A minibinder for a Lactobacillus peptidase M10 domain

A tyrosine on one of the target's strands offered a binder both an aromatic face and a hydroxyl for hydrogen bonding, beside a stretch of leucine and isoleucine side chains. The target was a peptidase M10 metallopeptidase domain-containing protein from Lactobacillus, and the binder was an 83-residue miniprotein. All structures and binding outcomes here were predictions from modelled interfaces, not measurements.

Target sequence: MILAGKTGKSSKKKSKSKKNRIPTANVLIYLNSHNPDYELVQKALKAWNKTKAFRFRQVKNLKKTNILITSGNYGETTWAGMTQMANVPRGYLYGSIIYLNDYYLNQLSSHIQLAVAEHELVHAIGLNHNDTEPSVMNPAVLDENAYTIQKCDIEAVKRIYHKR

Starting binder: MDPFFLTKIVEVKDKDGNVKGILALLIEEKKKGKEPRALAKFFSEDGKPYIPKKMLTLSEIEKLKNFDEDLFEEYFEEIEEKI

Predicted starting complex, target first:
């Protein structure tokens, strides 16, 4: 479950030494560019980037990659997408791999496919499921009622990554 | 810095320098007096993942940077598709 706690309301302004920057993670799309999932992932990156709560930047440089994403037909795994996170020394995220399973994706509308990709991207940056309100992080992403990015998801990302 | 860490990814190349895939290191195990080990997943050029049969030492991972079909079959198995 993603914590939806409130940010502190401190009025102190002290960040004069640094420019405001959108928190950013580098994504390597490790797929043939002709694979339809390549463009699907790009659409999901753009959808999150439009929120301005977080930036997923596509990269080709392996040494700069935070999130590796690939796809394939993995069969009846029970999931259309999965994010595997590395063990995190001292509580930091270490790295992430996202798998998109074409077995299920090929049976889903483009709307749900996008929701799956959006869902996995923010698992990769530390958001947990949210089943208490409409949310892209609902655990039932495969259902016809799946949601794309919602206001609560944006607020959850901001709570984690925007300094206050 | 930011809380995001780099995914440890190394290229696997053949003798001619052609990329055959990548190794992604996810879980590291460090025990006193032992060589560190990691869960290393192999992804071929087309993105197909292979399951590691065991955690690999850093020495074994270094050897795998040079593609050798017999060596890879020793350490990895293909994810079997189910109907």
């Amino acid at each position: 479950m993603i914590l939806a706690g409130k940010t502190g309301k401190s009025s102190k302004k002290k960040s004069k030494s640094k420019k405001n920057r959108i928190p950013t993670a580098n994504v390597l799309i490790y797929l043939n560019s002709h694979n339809p999932d390549y463009e699907l992932v790009q659409k999901a990156l753009k959808a999150w980037n439009k929120t301005k709560a977080f930036r997923f930047r596509q990269v080709k440089n392996l040494k700069k990659t935070n999130i590796l994403i690939t796809s394939g037909n993995y069969g009846e795994t029970t999931w259309a997408g999965m994010t595997q996170m590395a063990n995190v020394p001292r509580g930091y995220l270490y790295g992430s791999i996202i798998y998109l399973n074409d077995y299920y994706l090929n049976q889903l509308s483009s709307h749900i496919q996008l929701a799956v990709a959006e869902h996995e991207l923010v698992h990769a940056i530390g958001l947990n499921h949210n089943d208490t309100e409409p949310s892209v992080m609902n655990p039932a992403v495969l259902d016809e009622n799946a949601y794309t990015i919602q206001k609560c998801d944006i607020e959850a990302v901001k709570r984690i990554y925007h300094k206050r | 810095m930011d809380p995001f860490f780099l995914t440890k990814i190394v290229e696997v190349k053949d003798k001619d320098g052609n990329v055959k895939g990548i190794l992604a290191l996810l879980i590291e195990e460090k025990k006193k007096g032992k060589e560190p080990r990691a869960l290393a997943k192999f992804f071929s050029e087309d993105g197909k993942p292979y399951i590691p049969k065991k955690m690999l030492t850093l020495s074994e991972i270094e050897k795998l940077k040079n593609f050798d079909e017999d060596l890879f079959e020793e350490y990895f198995e293909e994810i079997e598709e189910k109907i």

That tyrosine was Y99. The site also took in the target's strand residues L68, T70, Q84 and I97, helix residue L62, and loop residues Y30, Y74 and Y94. In each trial a script made one or more swaps in the template, the best binder so far.

Trial 1 made E45K, reversing the charge of a binder loop residue that grazed the target's Y30. The swap was predicted to be detrimental to binding. The variant could not be placed confidently on the target, which so light a contact did not explain. The template stayed.

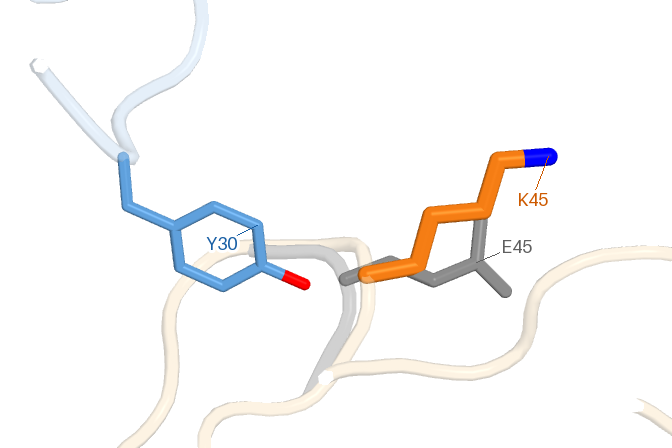
E45K beside target Y30, with the old side chain gray, the new one orange and target residues blue. In every panel, a dashed line is a polar contact in that particular model; the description keeps to bonds found in a majority of the models.

Trial 2 made K41R on the binder's third strand, where lysine hydrogen-bonded to target Q84 and Y99. The model rated it a likely improvement, and it became the template. The pose shifted, leaving arginine only lightly against Q84, I97 and Y99. Binder L6 gained a backbone hydrogen bond with target G95, and binder I83 settled against target M82 and Y99. The benefit may have come from this reseating more than from arginine's own contacts.

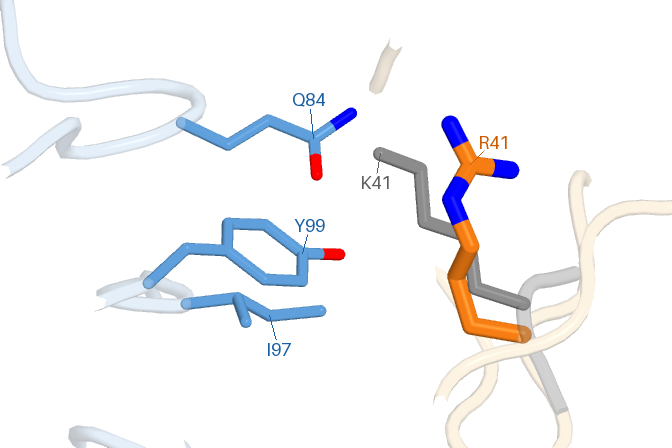
K41R with target Q84, I97 and Y99.

Trial 3 made V10I+I22V+E81R+I83F. Binder V10 brushed target L62, I22 rested on Y30 and L68, E81 skimmed Y74 and T77, and I83 lay against Y74, W79, M82 and Y99. According to the prediction, the set made the binder far worse at holding the target, and it was dropped. No reliable pose emerged. Shrinking one packed side chain and enlarging another could each have spoiled the fit, but neither was tested alone.

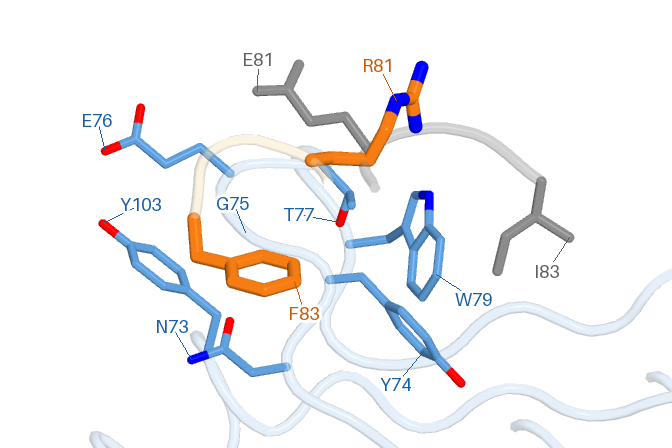
I83F and E81R near target Y74, T77 and W79.

Trial 4 made T7L on the first strand, where threonine had no stable target contact in the current pose. When it was introduced, predicted binding declined, so the template kept threonine. Leucine found no lasting partner either, and the contacts gave no reason for the decline.

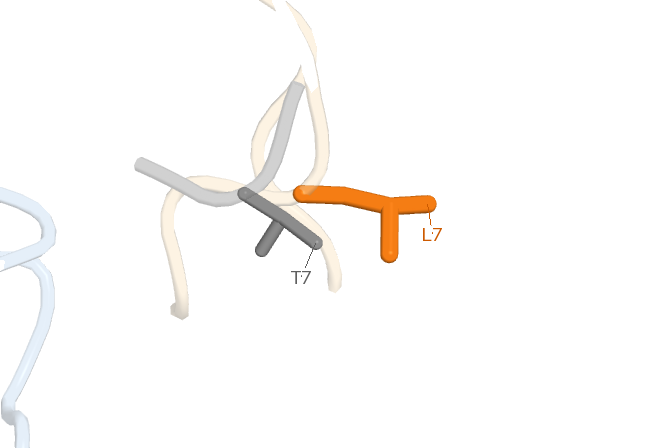
T7L, with no target residue close enough to draw.

Trial 5 made L6Y+T7L+L71K+E81S. Binder L6 shared a backbone hydrogen bond with target G95 and lay along G95, S96 and I97. T7 and L71 had no stable contacts, and E81 grazed target Y74 and T77. Against the template, the variant won on predicted affinity, and all four swaps were carried forward.

The pose moved again. Binder Y6 rested on target Y94, L7 reached N66, I67, G95 and I97, and F4 picked up P89. The second-helix residues K71 and S81 engaged no more than their predecessors. Binder F5 left target Y94, F43 left I97, and G47 lost its backbone hydrogen bond to T70. Since T7L alone had hurt, leucine probably needed this new seating to reach its nonpolar partners, though no single swap could be credited.

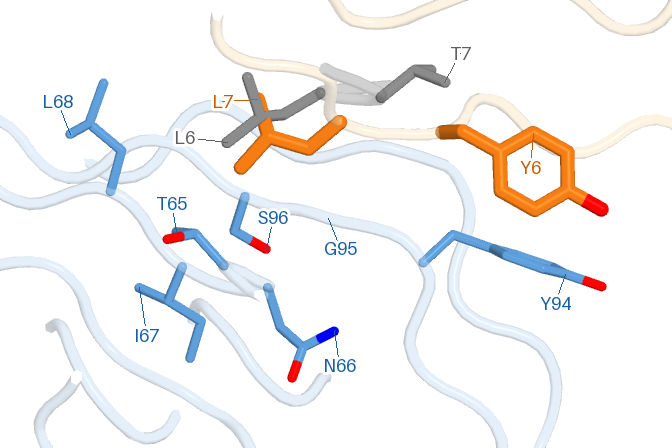
T7L and L6Y with target N66, I67, Y94 and G95.

Trial 6 made E11Q+I22K+E45A+E80M. Binder E11 leaned on target L62 and I22 on Y30 and L68, while E45 and E80 just reached Y30 and Y74, respectively. Predicted affinity went sharply down, and the set was discarded. The model found no convincing placement. Putting a charged lysine against a ring and a leucine was a plausible cause, though not an isolated one.

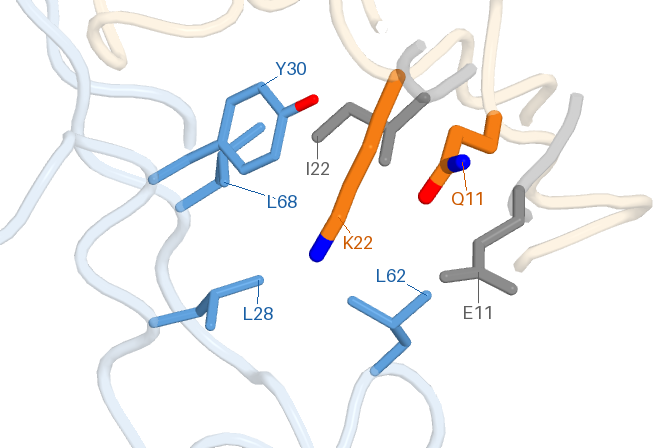
I22K and E11Q with target L28, Y30, L62 and L68.

Trial 7 made Y6F+I9P+I22L+M55D. Binder Y6 sat on target Y94, I9 on L62, T65 and L68, and I22 on Y30 and L68; M55 had no regular partner. The combination was predicted to be highly detrimental and was not kept. Its pose was unresolved. Proline lacks a backbone NH and suits strands poorly, so I9P may have distorted the first strand, although the other swaps could also have contributed.

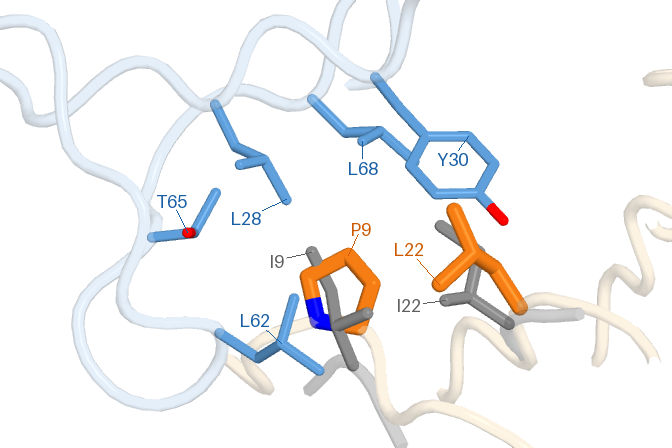
I9P and I22L with target Y30, L62, T65 and L68.

Trial 8 made Y6E+I9T+I22L+F43V. The first three positions had the same partners as in trial 7, and binder F43 covered target Y30, L68, T70 and Y99. The model marked this as a likely major setback, and the template stood. No dependable complex was obtained. Removing two rings and making position 9 more polar presumably stripped away too much nonpolar packing.

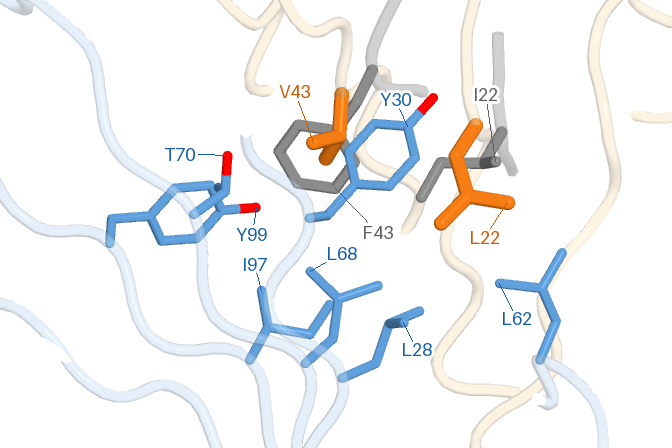
F43V and I22L with target Y30, L68, T70 and Y99.

Trial 9 made E77K on the binder's second helix, where glutamate had no consistent target contact. According to the prediction, the binder was about as good at holding the target as before, and the swap was not adopted. Lysine also stayed clear, which probably explained why the charge mattered little.

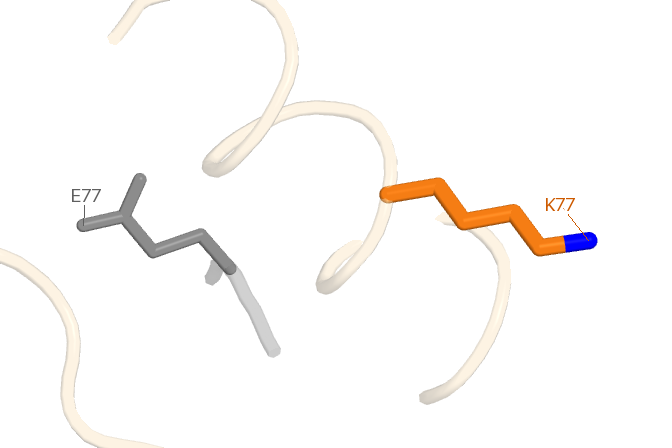
E77K, with no target residue close enough to draw.

Trial 10 made A24I on the second strand, where alanine lightly touched target L68 and I97. With this swap in the template, predicted binding declined steeply, so alanine stayed. The variant had no trustworthy pose. Isoleucine matched the chemistry of these neighbours, but its branched bulk probably did not fit where a methyl group already reached them.

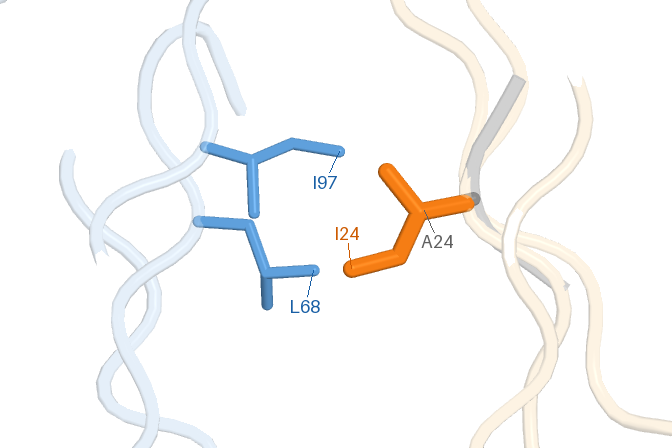
A24I with target L68 and I97.

Trial 11 made E45K in the current template, where glutamate still grazed target Y30. The variant won on predicted affinity and became the template. Lysine touched Y30 just as lightly, while binder I51 gained packing on target Y99. Given trial 1, the effect seemed to depend on the surrounding sequence and pose, rather than on a simple preference for positive charge.

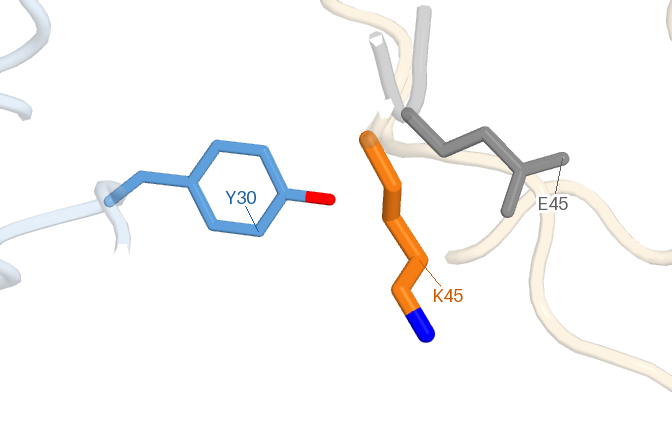
E45K beside target Y30.

Trial 12 made I51L in a binder loop, where isoleucine lay against target Y99. Predicted affinity went up, and leucine was retained. It only brushed Y74 and Y99, so the contacts did not account for the gain.

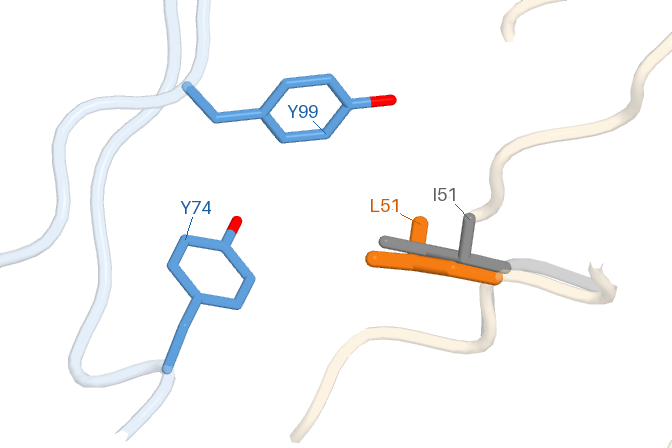
I51L with target Y74 and Y99.

Trial 13 made F42Y+P49A+F67L+I79L. Of these binder residues only P49 regularly met the target, glancing off Y74. The set was predicted to be beneficial and was carried forward whole. None of the new side chains held a stable target contact, but binder L51 now pressed on target Y99. The effect was probably indirect, and could not be assigned to one swap.

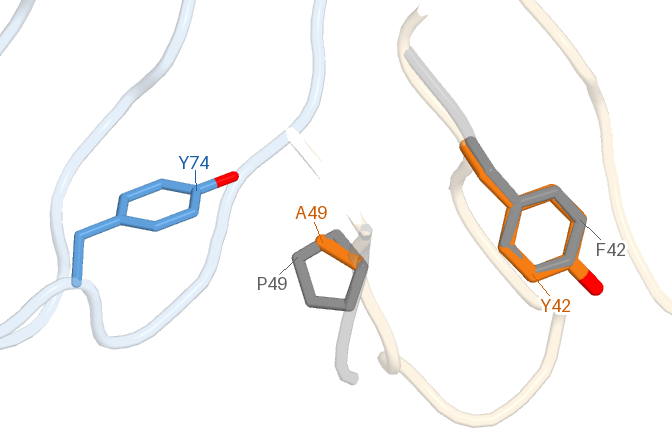
P49A and F42Y, with target Y74.

Trial 14 made L7T, restoring the starting residue where leucine nestled against target I67 and I97. In the model it was likely a large setback, and leucine stayed. Threonine lay against target G95 and hydrogen-bonded to its backbone, and the pose shifted. Binder P3 met target N87, and F4 formed backbone hydrogen bonds with M85 and N87. However, F4 came off target Y94, I9 off T65, and R41 off I97. In this template, unlike that of trial 4, leucine apparently anchored packing that the new hydrogen bonds could not replace.

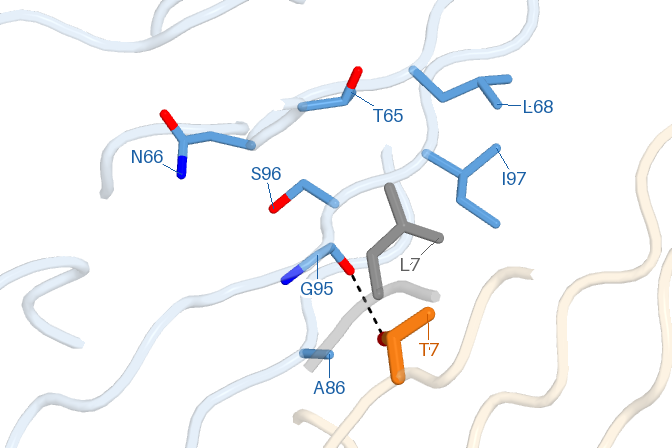
L7T with target N66, G95, S96 and I97.

Trial 15 made F5M+Y6F+L7Q+L51R. Binder F5 rested on target M85, Y6 on Y94, L7 on I67 and I97, and L51 on Y99. According to the prediction, the variant held the target far less well, and it was rejected. It could not be positioned with confidence. Polar replacements for both leucines were plausible causes, and losing L7 fitted trial 14, but the swaps were not separated.

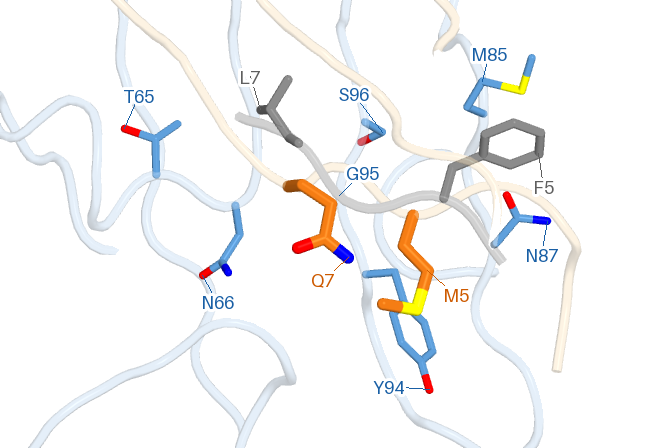
L7Q and F5M with target N66, M85, Y94 and G95.

The best design was therefore that of trial 13, carrying L6Y+T7L+K41R+F42Y+E45K+P49A+I51L+F67L+L71K+I79L+E81S. Its modelled interface was confident, and it was predicted to bind far better than the start.

Final binder: MDPFFYLKIVEVKDKDGNVKGILALLIEEKKKGKEPRALARYFSKDGKAYLPKKMLTLSEIEKLKNLDEDKFEEYFEELESKI

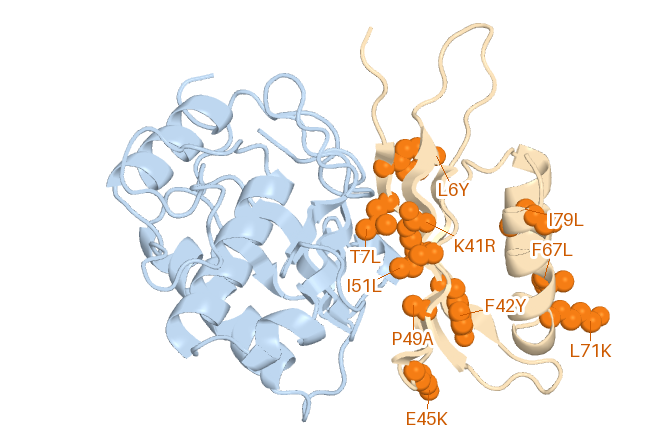
The final complex, with the target pale blue, the binder pale orange and side chains that differ from the start as orange spheres.

Overall, the predictions favored a mostly nonpolar strand face against this target. Binder position 7 wanted leucine against target I67 and I97, once the pose let it reach them. Binder I9 and I22 covered target L62 and L68, and aromatic F43 spanned Y30, L68, T70 and Y99. Rings at binder positions 4 to 6 met target P89, M85 and Y94, while binder L26 and L39 added packing around target M85. Near target Y99, the models preferred leucine at 51 and arginine at 41, which in the final complex hydrogen-bonded to Q84 and Y99.

The predictions argued against extra bulk at binder position 24 and against returning to threonine at 7. More tentatively, since those swaps came in groups, they disfavored replacing I9, I22 or F43, or putting proline or new charges into the packed face. Lysine at 45, like leucine at 7, was favored only in a suitable background.